Interviewer: The target is a DUF4160 domain-containing protein from Bacteroidota, possibly just one domain of it: MPKLAIYKTLVFFLYAYDLSERMHVHVSNTKSRKGKSAKIWLDTLEVFEQGSLTSKEINTEVKLLEKYGPQIAKRITEFATEGKINVLHLS

The starting nanobody, numbered sequentially along its chain, is: EVQLVESGGGLVQAGGSLRLSCVASGITLSDYALAWYRQPPGNERDWVATIVAEITSYADSVKGRFTVSRDNAKNTLYLQMNSLEPEDTATYYCWDFFTGIWGQGTLVTVSS

Predicted starting complex, target first:
């Protein structure tokens, strides 16, 4: 799975087949033992699957997407056109 | 400054067709992730279609009737709308994921 961005233990990523759907990102926490990723629409920033992330983690992810969403969308487009990603390290 | 300008809206009878255009200025559309949205009167904005590179996706309500495309030479995004229904009545907006810019919208009214 291509990683798009990283913030601490939170990883933003997609699968290639996600490119055929309304643009969204998956978010997982690398500290979760077997957690399911959250899914967030990139246009509205609506969380449509919370997965196993806490409400606090979801709020953090949404705030990061408000600020860095355009840069994450750029990585998605680069993956779609070139098949490669330069991972964005958020702070 | 970056601007997106939609056009091609109008009044059309059910079963008819329209082609909407979104012309970009201040940016080049060839490398962008772009989408069409619509806002029916008195309702929230709904996603219609997205194009990323050559990959397109559609809301279920418009699949098979609408086609999104891009003409890089004209720096223009298109939405071809066929078999229009009264429920397609809305203001249609284009959206650029890179800049977060919306266009001003173009009104489509489908009469029965």
């Amino acid at each position: 799975m291509p990683k798009l961005a990283i913030y601490k233990t939170l990883v933003f990523f997609l699968y290639a087949y996600d490119l055929s759907e309304r643009m969204h990102v998956h978010v997982s926490n690398t500290k979760s033992r077997k957690g399911k990723s959250a899914k967030i629409w990139l246009d509205t920033l609506e969380v449509f699957e919370q997965g196993s992330l806490t409400s606090k983690e979801i709020n953090t992810e949404v705030k990061l997407l408000e600020k860095y969403g355009p840069q994450i969308a750029k990585r998605i487009t680069e993956f779609a056109t070139e098949g490669k990603i330069n991972v964005l390290h958020l702070s | 400054e970056v601007q997106l300008v939609e056009s091609g809206g109008g009044l059309v009878q059910a079963g008819g067709s329209l082609r909407l255009s979104c012309v970009a200025s201040g940016i080049t559309l060839s490398d962008y992730a772009l989408a069409w949205y619509r806002q029916p009167p008195g309702n929230e904005r709904d996603w219609v279609a997205t194009i990323v590179a050559e990959i397109t996706s559609y809301a279920d309500s418009v699949k098979g009737r609408f086609t999104v495309s891009r003409d890089n030479a004209k720096n223009t995004l298109y939405l071809q709308m066929n078999s229009l229904e009264p429920e397609d009545t809305a203001t249609y907006y284009c959206w650029d994921f890179f800049t977060g810019i919306w266009g001003q919208g173009t009104l489509v009214t489908v009469s029965s």

Designer: Every structure and outcome here is a computed prediction, with no assay behind it.

Interviewer: Is predicted binding diminished in the nanobody's Ser57Ile mutant?

Designer: Yes, greatly. Ser57, in CDR2, rests against the target's Ser20 and Glu21 and hydrogen-bonds to the Glu21 backbone. With isoleucine, the complex has no reliable placement, so I can only infer that a branched, greasy side chain suits this polar spot poorly.

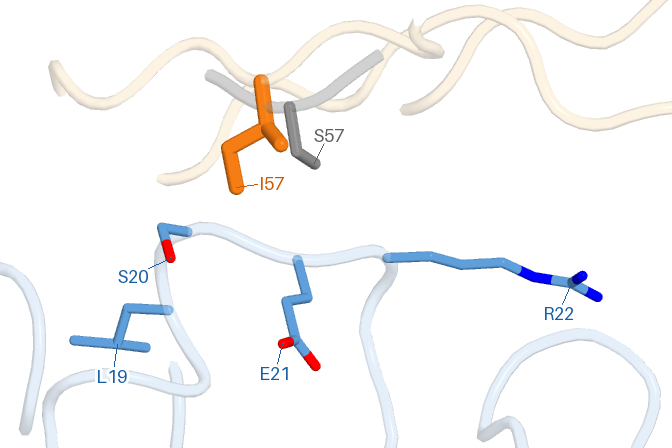
Ser57Ile near target residues Leu19 to Arg22, with the old side chain gray, the new one orange and the target's residues blue. Only one of the repeated predictions is pictured each time, with dashes for its possible hydrogen bonds; the text goes by what most predictions agree on, which may be fewer bonds.

Interviewer: If we swap in Ser57Leu, does the binder hold on any differently?

Designer: Yes, it is predicted to lose much of its hold, and again its position is uncertain. Leucine branches farther from the backbone, so isoleucine's particular shape is probably not the whole problem.

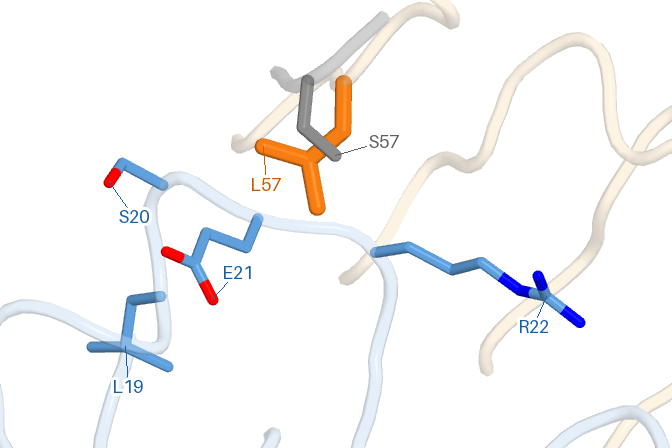
Ser57Leu beside the target's Leu19, Ser20, Glu21 and Arg22.

Interviewer: Would Ser57Lys strengthen the grip?

Designer: No, the predicted grip is far weaker. Lysine could in principle pair with the target's Glu21, but no dependable arrangement emerges. The site may need something small, so we keep the starting design.

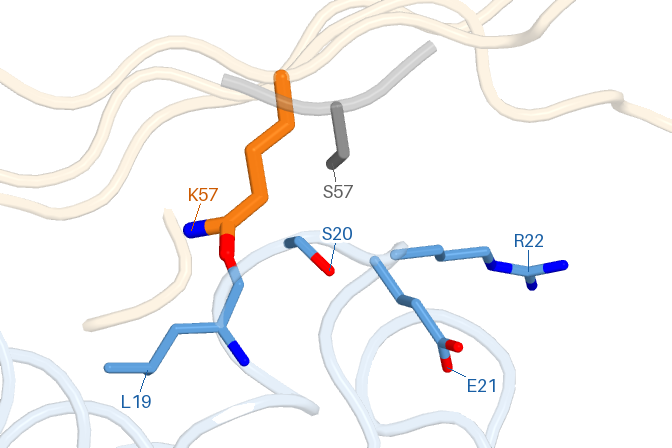
Ser57Lys with target residues Leu19 to Arg22.

Interviewer: Is binding diminished with Gly100Phe?

Designer: No, it is predicted to be enhanced. This CDR3 glycine makes no consistent contact, whereas phenylalanine reaches the target's Leu42 and lies against Gly69 and Pro70 in a helix. Glycine and proline offer a good resting surface for a ring, which likely explains the gain. This becomes the current lead.

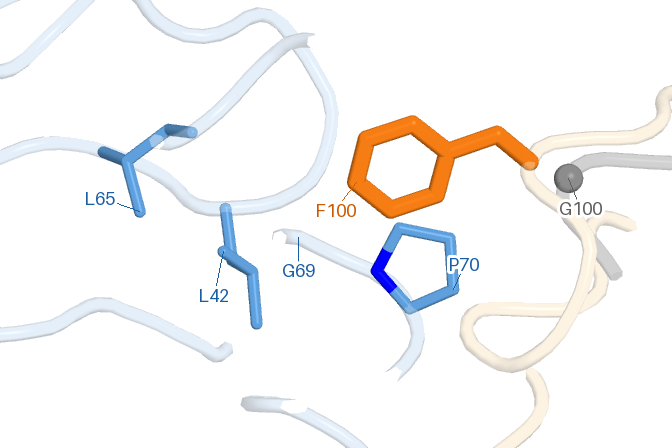
Gly100Phe near the target's Leu42, Leu65, Gly69 and Pro70.

Interviewer: Does swapping in Tyr32His change the hold?

Designer: Yes, the modelled hold improves, and the mutation joins the current lead. The contacts don't explain why: in CDR1, tyrosine only grazes the target's Thr77, and histidine has no lasting partner on the target.

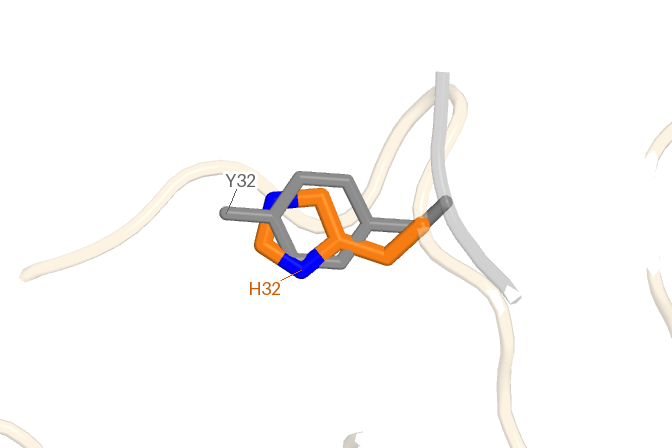
Tyr32His, with no target residue close enough to draw.

Interviewer: Would Phe97Ile tighten the grip?

Designer: No, it is expected to loosen it sharply. The CDR3 phenylalanine spans the target's loop residues Met23, Leu42 and Asp43, while isoleucine keeps only Met23. The binder's Trp47 and Trp95 pick up target Glu21 and Leu42, respectively, but that apparently cannot replace the broad ring.

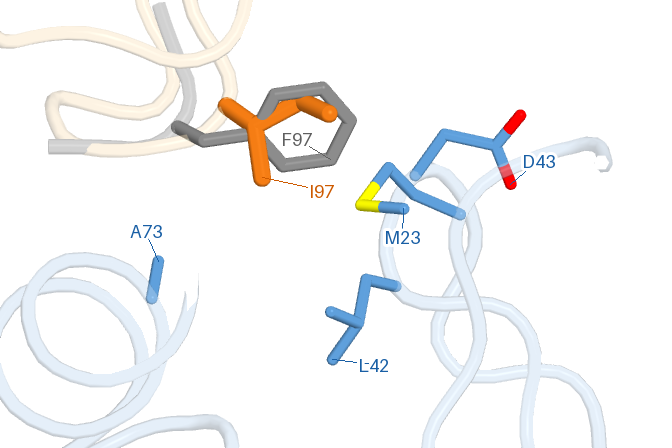
Phe97Ile among the target's Met23, Leu42, Asp43 and Ala73.

Interviewer: Does binding fall off with Phe98Ile?

Designer: Yes, predicted binding drops. Phe98, also in CDR3, lies along a target helix at Ala73, Lys74 and Thr77. The shorter isoleucine no longer meets Thr77, suggesting that reach matters here.

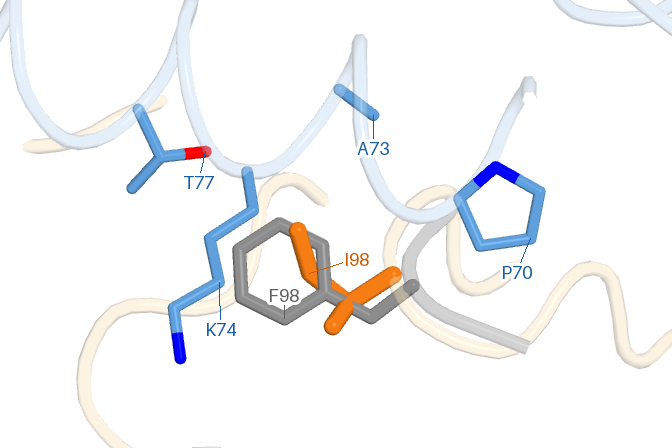
Phe98Ile facing the target's Pro70, Ala73, Lys74 and Thr77.

Interviewer: If we put in Asp31Leu, is the hold any different?

Designer: Not really, it is predicted to be much as before. Either side chain at this CDR1 position merely brushes the target's Thr77, so trading a charge for a hydrocarbon probably matters little. Asp31 stays.

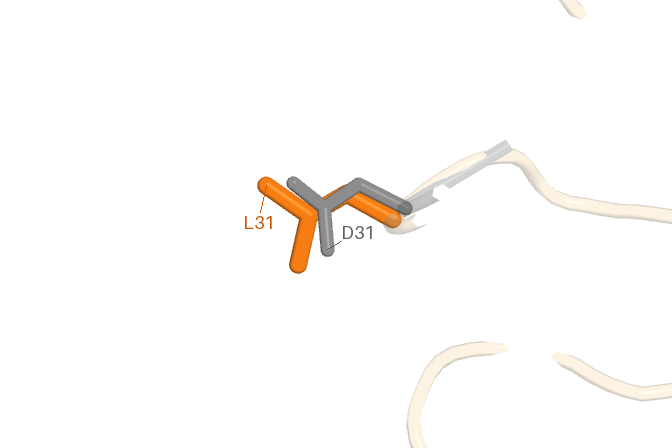
Asp31Leu, with no target residue near enough to show.

Interviewer: Would Val52Ile strengthen the grip?

Designer: No, computed binding stays roughly where it is. This CDR2 valine touches the target's Met23 and Thr77, and isoleucine extends that to Ile76 and Ala80. There seems to be room for the extra carbon but little reward, so valine remains.

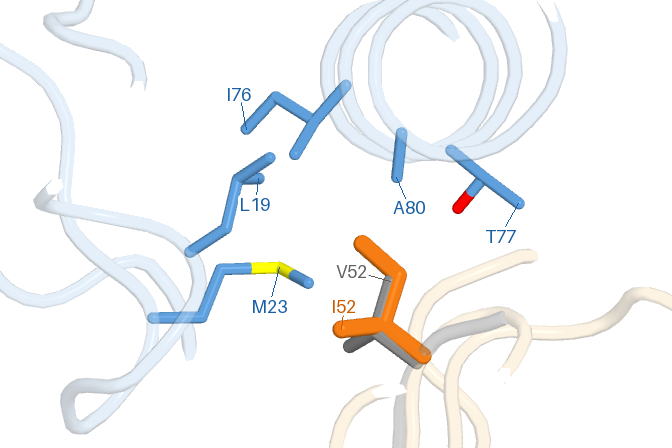
Val52Ile with the target's Leu19, Met23, Ile76, Thr77 and Ala80.

Interviewer: Is binding diminished in the Phe98Gln mutant?

Designer: No, the prediction is stronger binding. Glutamine retains the contacts with target Ala73 and Lys74, and hydrogen-bonds to Thr77, which phenylalanine only leans against. A polar tip plausibly suits threonine's hydroxyl better than a ring does. The current lead now carries Gln98.

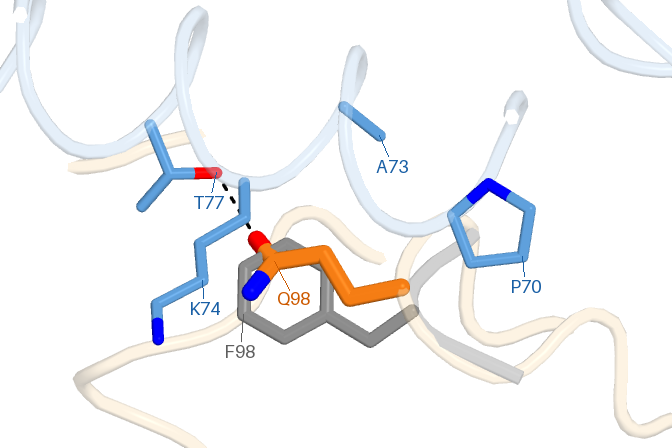
Phe98Gln alongside the target's Pro70, Ala73, Lys74 and Thr77.

Interviewer: If we then swap in Gln98Asn, does the hold change?

Designer: Yes, the predicted hold slips. Asparagine has the same amide on a shorter arm, and it keeps target Ala73 but loses Lys74 and the Thr77 bond. The binder's Asp31 backbone bonds to Thr77 instead, while its Ala33 leaves target Met23. As with isoleucine, insufficient length is the likely problem.

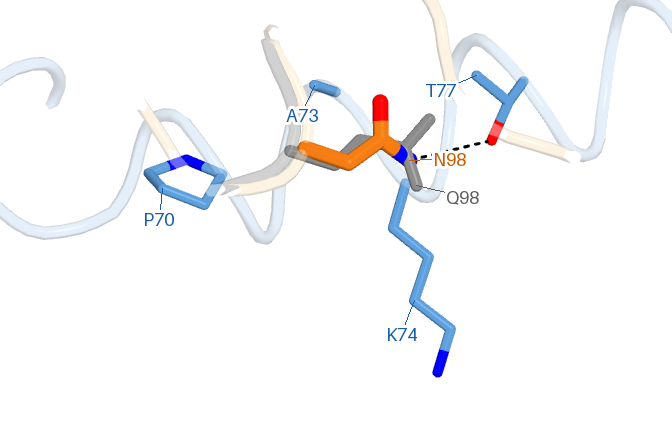
Gln98Asn near the target's Pro70, Ala73, Lys74 and Thr77.

Interviewer: Would Ala33Pro give a firmer grip?

Designer: No, the modelled grip weakens. Ala33, in CDR1, sits against the target's Met23. Proline keeps that contact and adds Ala73, but the binder's Val52 loses touch with target Thr77, and Gln98 loses its hydrogen bond there. The rigid ring may push its neighbours out of position.

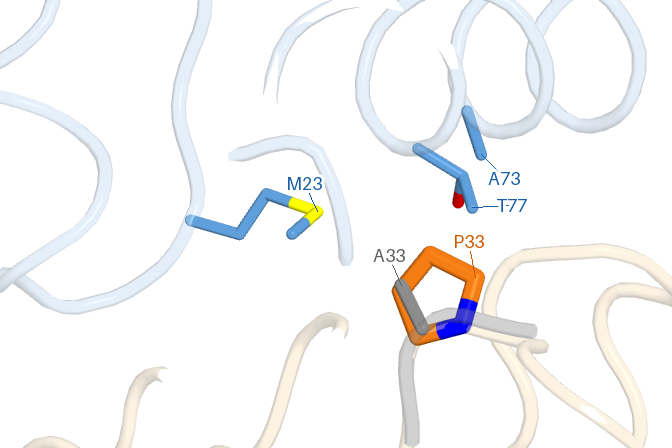
Ala33Pro beside the target's Met23, Ala73 and Thr77.

Interviewer: Is binding reduced with Ser57Tyr?

Designer: Yes, it is predicted to decline. Tyrosine covers the target's Leu19, Ser20 and Glu21, but the bond to the Glu21 backbone disappears. The binder's Ile55 also loses target Leu19, and Val52 loses Met23. Like the other replacements for this serine, it seems too large.

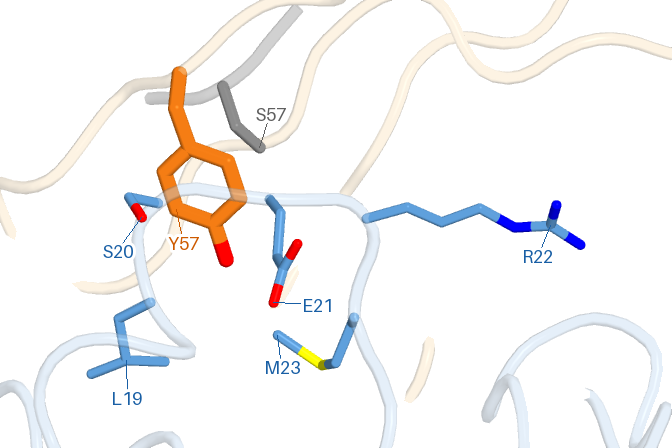
Ser57Tyr against target residues Leu19 to Met23.

Interviewer: Does the binder hold on differently with Ala33Asp?

Designer: Yes, its computed hold is far poorer. Aspartate gives up the target's Met23 and hydrogen-bonds to Thr77. Meanwhile, the binder's Val52, Ala53 and Gln98 lose target Thr77, Ala80 and Ala73, respectively. I infer that the new bond cannot pay for placing a charge in a snug, nonpolar spot.

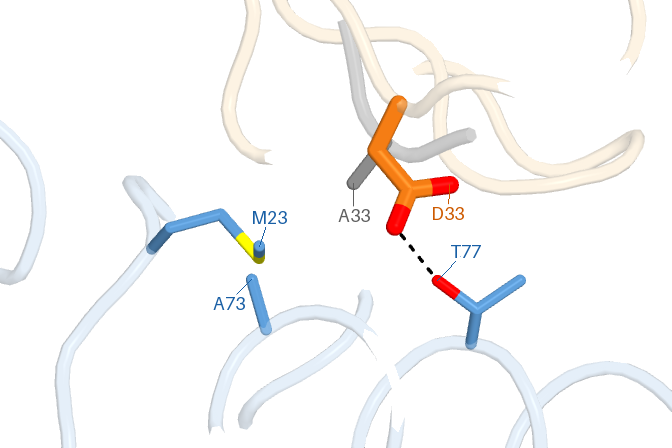
Ala33Asp near the target's Met23, Ala73 and Thr77.

Interviewer: Would Phe100His strengthen the grip?

Designer: No, predicted binding is about level. In the current lead, phenylalanine lies over the target's Gly69 and Pro70, and histidine keeps just Pro70. A flat ring against that proline may be enough, but Phe100 stays.

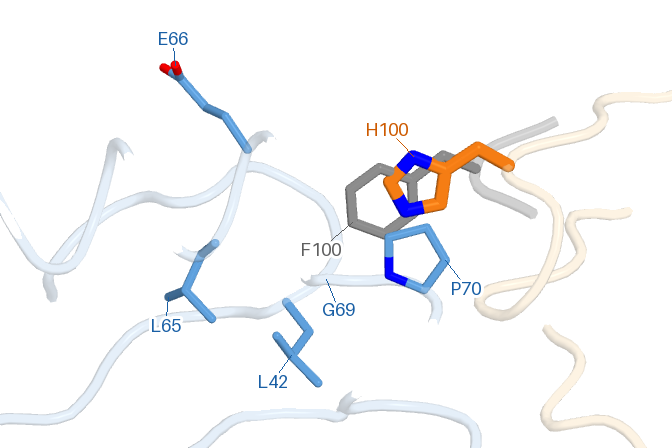
Phe100His with the target's Leu42, Leu65, Glu66, Gly69 and Pro70.

Interviewer: Is binding diminished by Phe97Leu?

Designer: Yes, the predicted loss is large. Leucine keeps the target's Met23 and Leu42 and gains Ala73, but misses Asp43, as isoleucine does. The binder's Ala33 also parts from target Met23, and Val52 from Thr77. Being hydrophobic seems insufficient without the ring's shape and span.

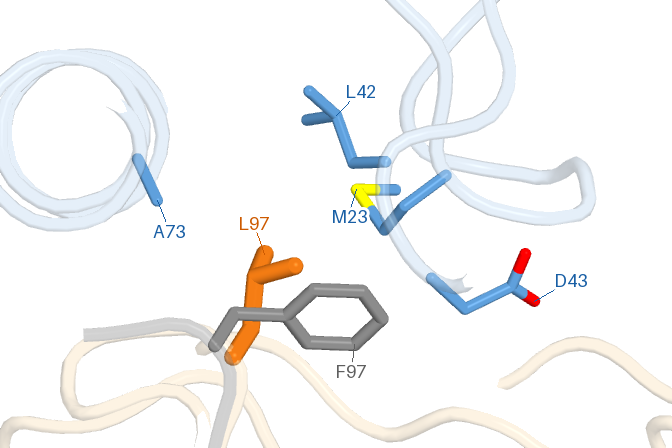
Phe97Leu among the target's Met23, Leu42, Asp43 and Ala73.

Interviewer: If we swap in Ile55Phe, does the hold change?

Designer: Not really, it is expected to be similar. This CDR2 isoleucine touches the target's Leu19 and Ser20, and phenylalanine keeps Leu19 while exchanging Ser20 for Ala80. Either hydrophobic side chain appears to serve, so Ile55 is retained.

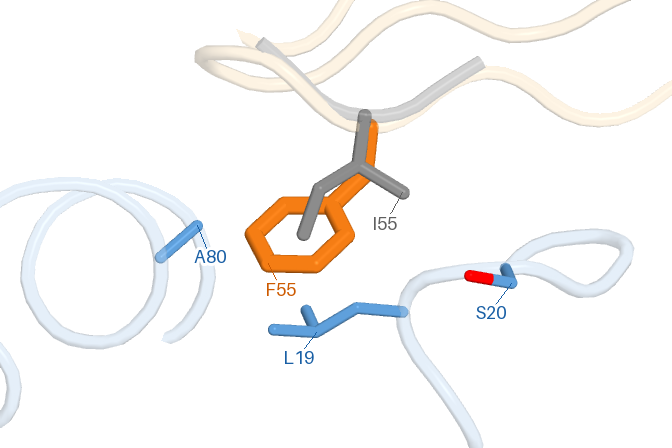
Ile55Phe beside the target's Leu19, Ser20 and Ala80.

Interviewer: Would Ala33Gly improve the grip?

Designer: No, the predicted grip is much weaker. Without alanine's methyl group, the position loses the target's Met23 and only skims Thr77. The binder's Val52, Ser57 and Phe97 also lose target Met23, Glu21 and Leu42, respectively. Taken with proline and aspartate, this suggests a space closely matched to alanine.

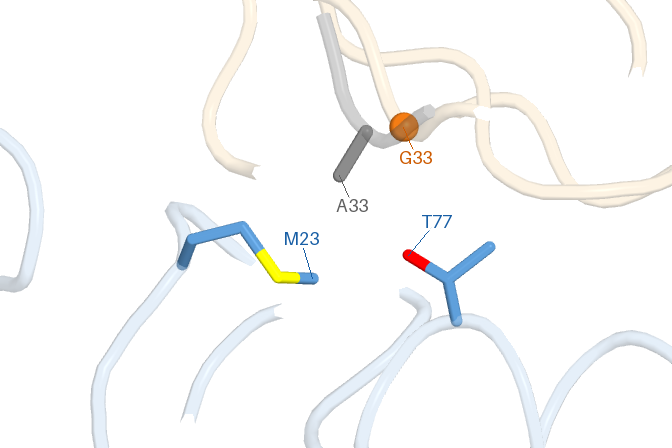
Ala33Gly near the target's Met23 and Thr77.

Interviewer: Which design comes out best overall?

Designer: The Tyr32His/Phe98Gln/Gly100Phe mutant, which has a confidently modelled interface and is predicted to bind far better than the start. Its sequence is: EVQLVESGGGLVQAGGSLRLSCVASGITLSDHALAWYRQPPGNERDWVATIVAEITSYADSVKGRFTVSRDNAKNTLYLQMNSLEPEDTATYYCWDFQTFIWGQGTLVTVSS

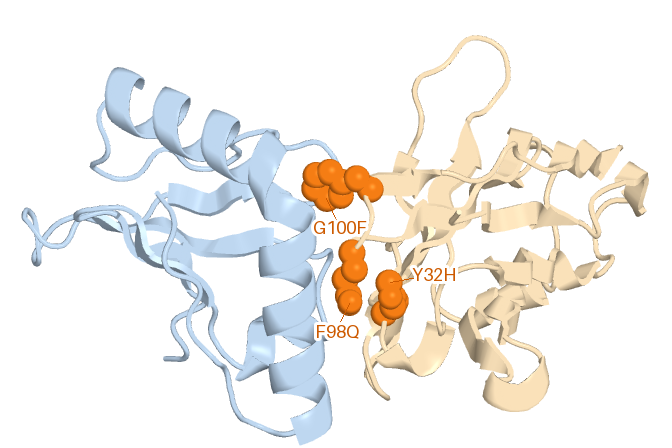
The final complex, with the target pale blue, the binder pale orange and the side chains that differ from the start as orange spheres.

Interviewer: What does this target want from a binder?

Designer: The predictions favor enclosing the target's Met23 with the binder's Phe97, Ala33 and a modest hydrophobic residue at 52. They also favor a small serine at 57, bonded to the target's Glu21 backbone. Along the target's helix, they prefer a ring at binder position 100 against Pro70, and a glutamine at 98 long enough to bond with Thr77.

Histidine at binder position 32 helps for unclear reasons, while 31 and 55 tolerate the replacements tried. The framework's Tyr37 bonds to target Asp43 and its Trp47 meets Arg22, though neither is varied here.

The predictions argue against bulk at 57, aliphatic replacements at 97, shorter side chains at 98, and proline, aspartate or glycine at 33. An added contact appears to be worth little if it unseats those around it.